Engineer: The target is a glyoxalase family protein from Enterococcus: MNHIEIYVANLANTVQFYHWLLVCNLEFELDTHWVNGVTFRQGDCYLVFVEVAKEKQSMGYNRTHIGLNHLAFWATSRLKVDQIHDQLTIMNPTTLLYDQLYPFAGGQNQYAVYFEDPDRIKLEVVAV

The starting minibinder is: QRSVEEFTPFEKLAYLLTFIRAVYENFEFNVEQSGGKPSREQIETFLRYLAKAFEVFRKRFFQ

Predicted complex (target, then binder):
């Protein structure tokens, strides 16, 4: 995978959220930041977020429609998954999904936390 | 899954320190994005999150 580009409603909110998730917790770096977009990089793979004009936001994102259901990121350890889960419970508890099944909502072989980003895009952080 | 008894003392300390680092780096970045000088509200939010981090750490490892 080289990159994924995602359109978002509010770049400032997106940058704050993904800097916390990707840079503070998952060993990504903030690569570039321009007036309408941001890139986060881990090695040869990168994510691009671009703010769209408000008139293009009326349809919104819905993960149950045809398209992207969620993104999944590797954590370096199960301990890191627990740390992200604990940070979410403190800072953004309403973003958590399937929390009654934590840490095995994805099955017994996947140690994972599921949550939403500011546009309600579903995210997963998983360890072996 | 691991129980509390399976974590070494160093793993427990590493959990706390990396948790605190993530909370601080998030605060620092947000301050930089809003002009580089922390507001009273940003400082109070950071301190509240820090206090909660210690509470979560105690409940997880020491009950």
């Amino acid at each position: 995978m080289n990159h994924i580009e995602i359109y978002v409603a509010n770049l400032a909110n997106t940058v704050q959220f993904y800097h916390w998730l990707l840079v503070c917790n998952l060993e990504f770096e903030l690569d570039t930041h321009w007036v309408n977009g941001v890139t986060f990089r881990q090695g040869d793979c990168y994510l691009v977020f671009v703010e769209v004009a408000k008139e293009k936001q009326s349809m919104g994102y819905n993960r149950t429609h045809i398209g992207l259901n969620h993104l999944a990121f590797w954590a370096t350890s199960r301990l890191k998954v627990d740390q992200i889960h604990d940070q979410l419970t403190i800072m953004n508890p309403t973003t958590l999904l399937y929390d009654q099944l934590y840490p095995f909502a994805g099955g017994q072989n996947q140690y994972a936390v599921y949550f939403e980003d500011p546009d309600r895009i579903k995210l997963e952080v998983v360890a072996v | 899954q691991r129980s509390v008894e399976e974590f070494t003392p160093f793993e427990k300390l590493a959990y706390l320190l990396t948790f605190i680092r993530a909370v601080y780096e998030n605060f620092e970045f947000n301050v930089e994005q809003s002009g580089g000088k922390p507001s009273r509200e940003q400082i109070e939010t950071f301190l509240r999150y820090l206090a909660k981090a210690f509470e979560v750490f105690r409940k997880r490892f020491f009950q």

Analyst: All structures and binding changes here are predicted, not measured.

Engineer: Is the binder replacement Q1Y expected to enhance or reduce affinity?

Analyst: Expected to do neither. In the opening loop, glutamine grazes target R78, P103 and Y111, while tyrosine grazes only R78. The starting sequence remains the working design.

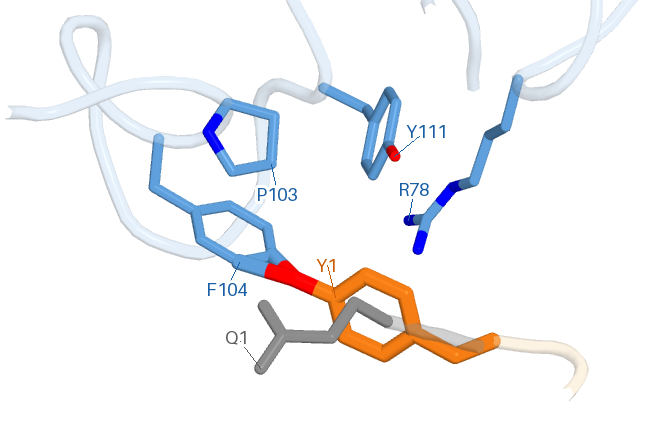
Q1Y near target R78, P103, F104 and Y111, with the old side chain gray, the new orange and target residues blue. Dashes in these pictures mark polar contacts in a single prediction; the text goes by what most predictions agree on, which may be fewer bonds.

Engineer: After Q1Y, Y15N and N26W together, does the binder bind more or less avidly?

Analyst: Less avidly, the predictions suggest, so none is kept. In the first helix, binder Y15 rests on target L79 and Q83 and hydrogen-bonds to Q83 and D86, while binder N26 lies against target W20. The variant cannot be placed reliably. Since Q1Y alone is neutral, suspicion falls on the other two.

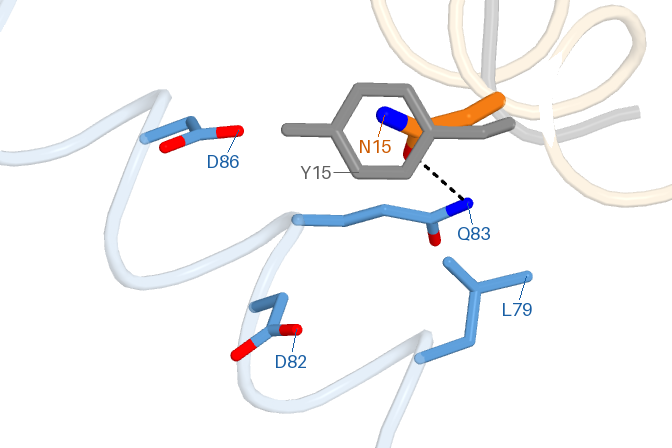
Y15N beside target L79, D82, Q83 and D86.

Engineer: Would E25R, N30S and Q33L leave binding unaffected?

Analyst: No, predicted binding rises, and this becomes the working design. Along the first helix, E25 only brushes target H19 and C24, whereas arginine reaches the backbone of target V23 with a hydrogen bond and lies against C24. Leucine covers target V15 and Q16, where glutamine merely skimmed target H33. Serine eases away from Q16, and binder N26 gains hydrogen bonds to it. No single replacement can take the credit.

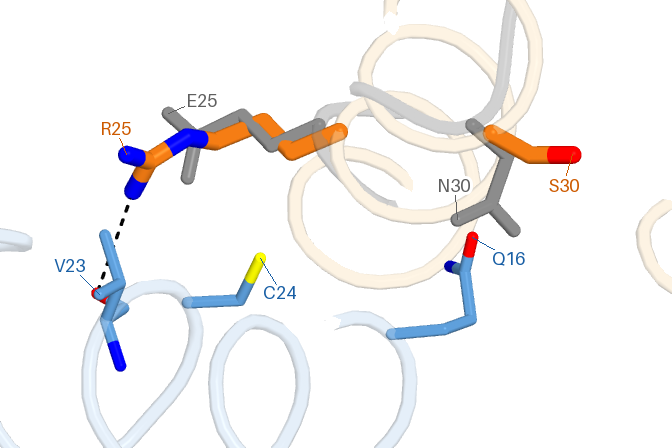
E25R and N30S with target Q16, V23 and C24.

Engineer: Does R25I strengthen or weaken the complex?

Analyst: Neither, as modelled, so arginine stays. Isoleucine cannot hydrogen-bond to target V23 and only brushes H19 and C24. Binder R21 picks up a bond to the target's C24 backbone, which may compensate.

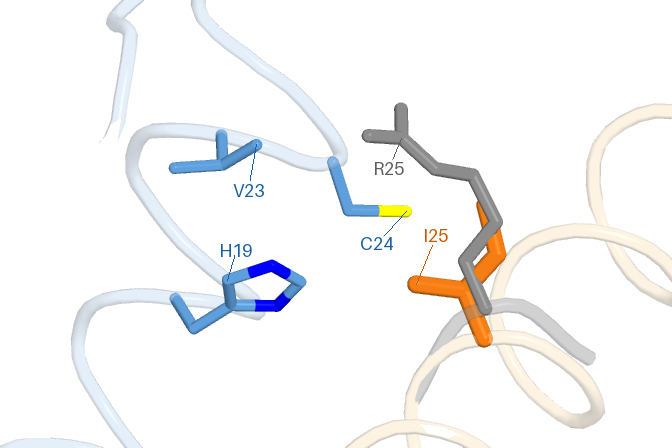
R25I near target H19, V23 and C24.

Engineer: Which way do F7R, T18L and L33F shift affinity?

Analyst: Downward, by prediction, and they are dropped. Arginine keeps the loop's contact with target L79, but leucine at 18 mostly loses threonine's hold on target Q83. Phenylalanine spreads beyond target V15 and Q16 to A12 and H33, yet binder N26 loses its bonds to Q16. Broader contact need not mean better fit, though the culprit is unclear.

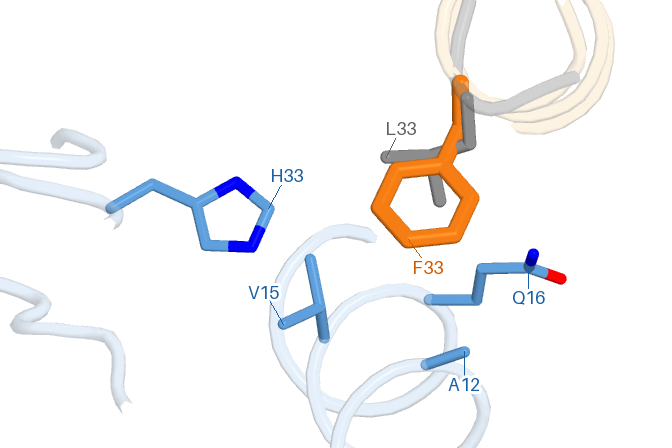
L33F among target A12, V15, Q16 and H33.

Engineer: Are Y15F, L33I and R60A expected to enhance or reduce affinity?

Analyst: Expected to reduce it sharply, with no dependable binding arrangement, so the working design stands. Phenylalanine lacks the hydroxyl for bonding to target D86, and alanine removes the second helix's salt bridges to target D82 and D86. Stripping partners from this acidic patch is a plausible cause, although isoleucine may also disturb the contact with target V15 and Q16.

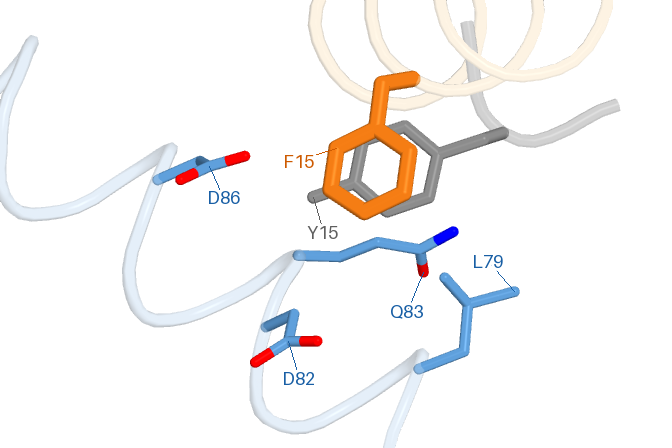
Y15F with target L79, D82, Q83 and D86.

Engineer: After S30K, is binding more or less avid?

Analyst: Less avid in the prediction, so serine stays. Lysine presses on target Q16, which serine only grazes, and binder N26 loses its hydrogen bonds there. The longer side chain probably crowds that pairing.

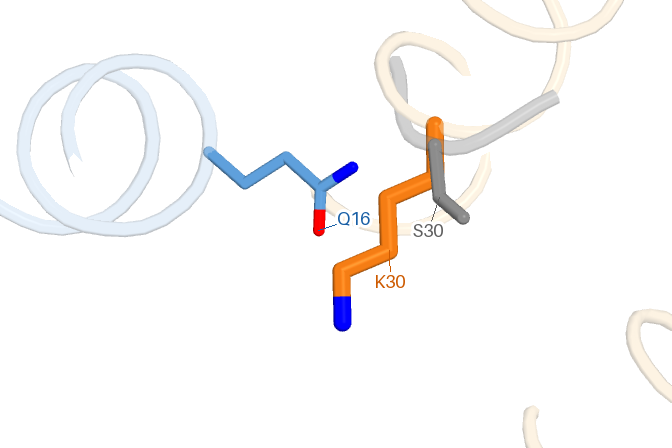
S30K next to target Q16.

Engineer: Would F7Y, Y15F and R60V leave binding unaffected?

Analyst: No, computed binding drops steeply, and none is retained. The complex is too uncertain to show whether tyrosine keeps F7's contact with target L79. Again the Y15 hydroxyl and R60 charge disappear together, which points to target D82 and D86 needing polar partners.

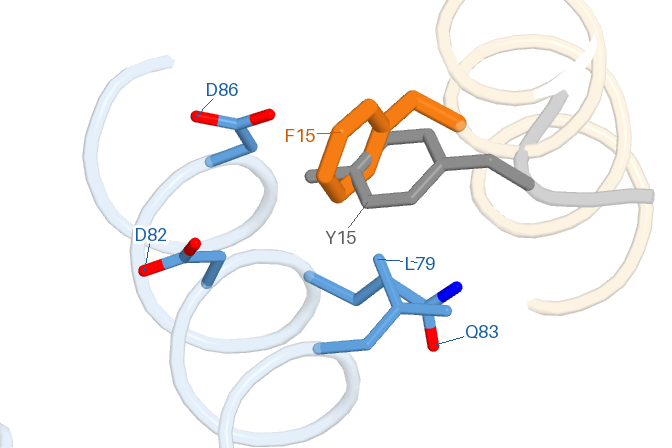
Y15F facing target L79, D82, Q83 and D86.

Engineer: Does S30P strengthen or weaken the complex?

Analyst: It weakens the modelled complex greatly and is discarded. Proline touches target Q16 more than serine does, but it lacks the backbone NH a helix relies on. It probably distorts the binder's first helix.

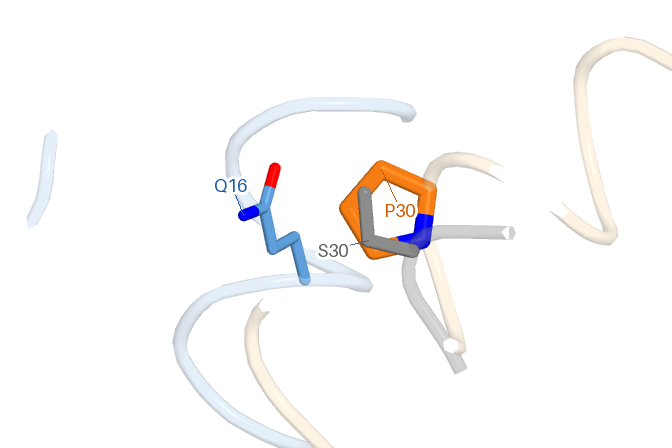
S30P beside target Q16.

Engineer: Which way do F19N, R25Y and Y49F shift affinity?

Analyst: Predicted affinity holds level, so nothing carries forward. In the first helix, asparagine trades F19's packing on target D86, Q87 and I90 for a hydrogen bond to Q87. Tyrosine keeps contact with target C24 but loses the V23 bond. In the second helix, phenylalanine still covers target I90 and M91. Gains and losses could be cancelling.

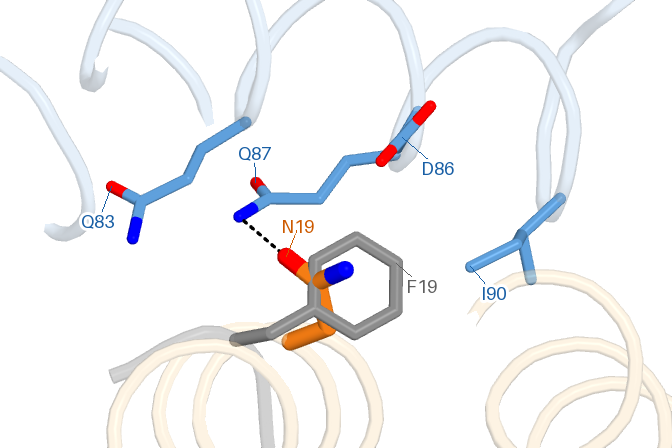
F19N near target Q83, D86, Q87 and I90.

Engineer: Are F7H, Y15F and F29R expected to enhance or reduce affinity?

Analyst: Expected to reduce it heavily, and all are rejected. No trustworthy placement emerges. Binder F7 normally touches target L79, and F29 covers target V15, Q16, H19 and L30, a partly hydrophobic patch that may not suit a charge. Every variant with Y15F fares badly, even this one that keeps R60, but that replacement never appears alone.

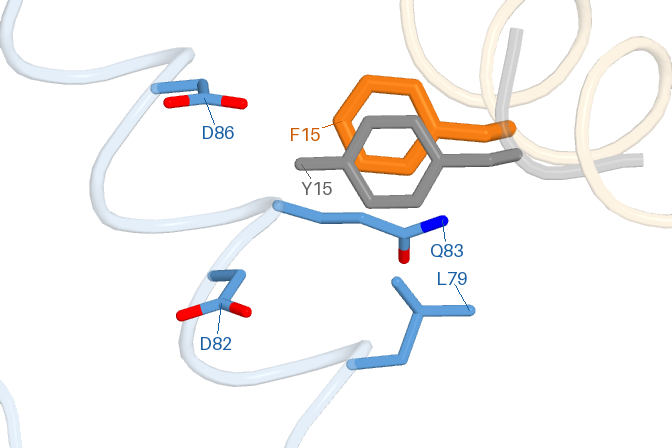
Y15F alongside target L79, D82, Q83 and D86.

Engineer: After T18V, is binding more or less avid?

Analyst: More avid, according to the prediction, and V18 joins the working design. Valine swaps threonine's hydroxyl for a methyl and still sits against target Q83, perhaps more snugly. Hydrogen bonds also appear from the binder's F19 backbone to Q83 and from binder Q1 to target Y111.

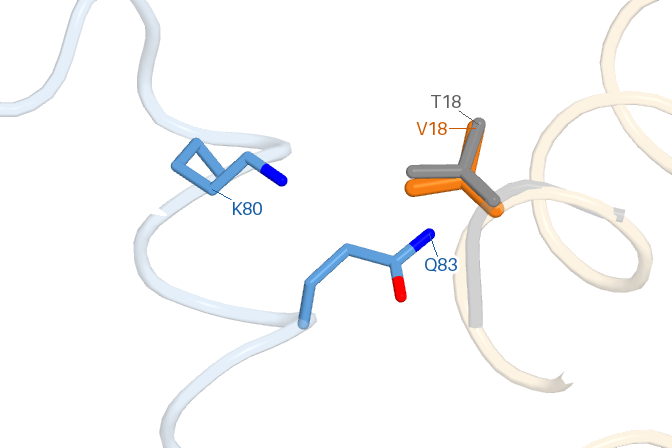
T18V by target K80 and Q83.

Engineer: Would E32K leave binding unaffected?

Analyst: Yes, it is predicted to be essentially unaffected, and E32 stays. Neither side chain at this first-helix position makes lasting contact with the target, which probably explains why reversing the charge matters little.

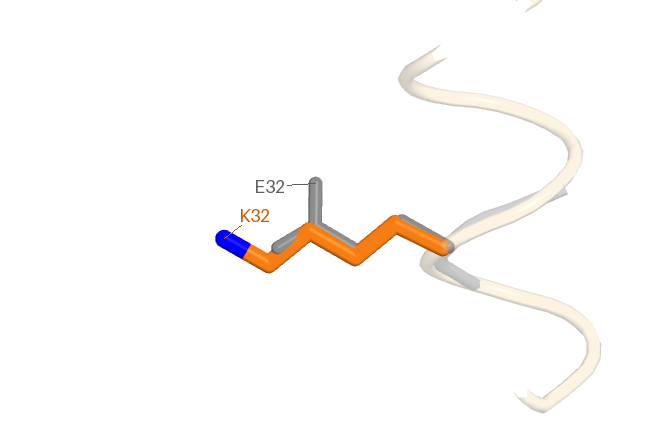
E32K, with no target residue close enough to draw.

Engineer: With V18 in place, does R25I strengthen or weaken the complex?

Analyst: It weakens it severely in the model, so R25 remains. Arginine here lies against target V23 and C24, while isoleucine reaches only C24. The backbones of binder Y15 and F19 lose their bonds to target Q83, and the earlier R21 bond to target C24 is not gained. The contacts don't fully explain the contrast, but a replacement's effect can depend on the surrounding sequence.

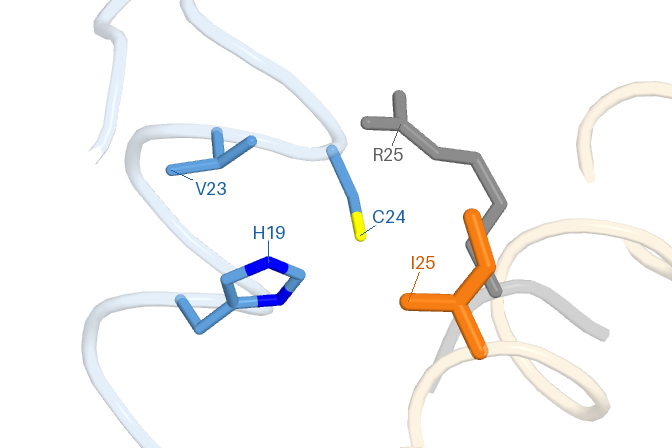
R25I with target H19, V23 and C24.

Engineer: Which way do R25Q, L33A and Y49M shift affinity?

Analyst: Far downward, by prediction, and none is adopted. Glutamine leaves target V23 and hydrogen-bonds to H19 and the Q16 backbone. Alanine loses leucine's now light contact around target V15, and methionine only skims target I90, where tyrosine covered I90 and M91. The new bonds apparently cannot offset the lost packing.

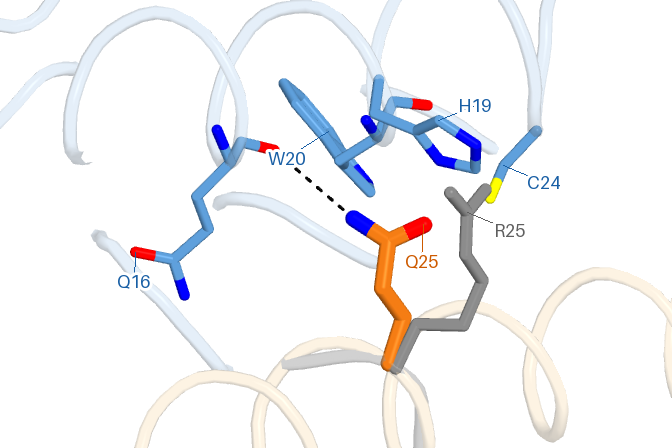
R25Q near target Q16, H19, W20 and C24, with the old binder overlaid on the new pose.

Engineer: Is F19L expected to enhance or reduce affinity?

Analyst: Expected to enhance it greatly, so L19 is kept. Phenylalanine spans target Q83, D86, Q87 and I90, whereas leucine contacts only the hydrophobic I90. Binder Y15 now settles against target D86, A22 against Q87 and N26 against M91. Some hydrogen bonds go, including those from the binder backbone to Q83, but the smaller side chain may let the helix seat better.

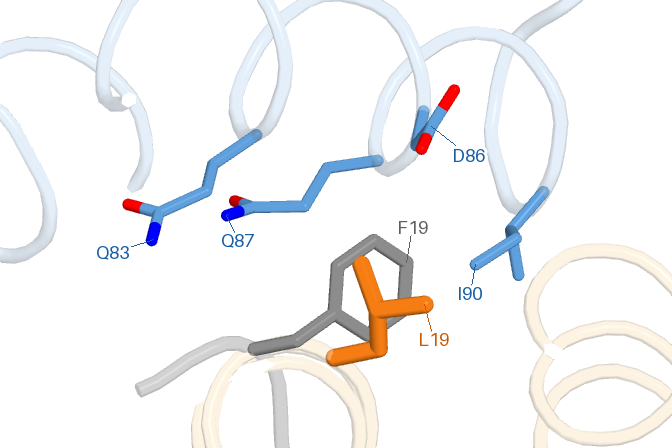
F19L beside target Q83, D86, Q87 and I90.

Engineer: Which design is best overall?

Analyst: The one carrying T18V, F19L, E25R, N30S and Q33L, predicted to bind far better than the start, with a confidently modelled interface: QRSVEEFTPFEKLAYLLVLIRAVYRNFEFSVELSGGKPSREQIETFLRYLAKAFEVFRKRFFQ

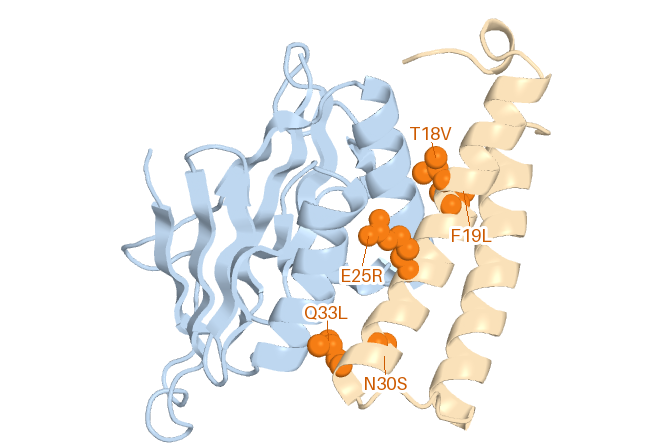
The final complex, with the target pale blue, the binder pale orange and side chains differing from the start as orange spheres.

Engineer: What does this target want from a binder?

Analyst: The predictions favor polar partners for target D82 and D86, supplied by binder Y15 and R60, beside hydrophobic cover for target I90 from binder L19, Y49 and V56. Compact valine at 18 suits target Q83, and arginine at 25 suits target C24. Around target V15 and Q16, they favor binder F29 and L33 for packing, N26 for hydrogen bonding and a small serine at 30.

They argue against lysine or proline at 30, against phenylalanine at 19 where leucine will fit, and against isoleucine at 25 alongside V18. Removing the Y15 hydroxyl, the R60 charge or the F29 ring also looks risky, though that evidence comes only from combined replacements.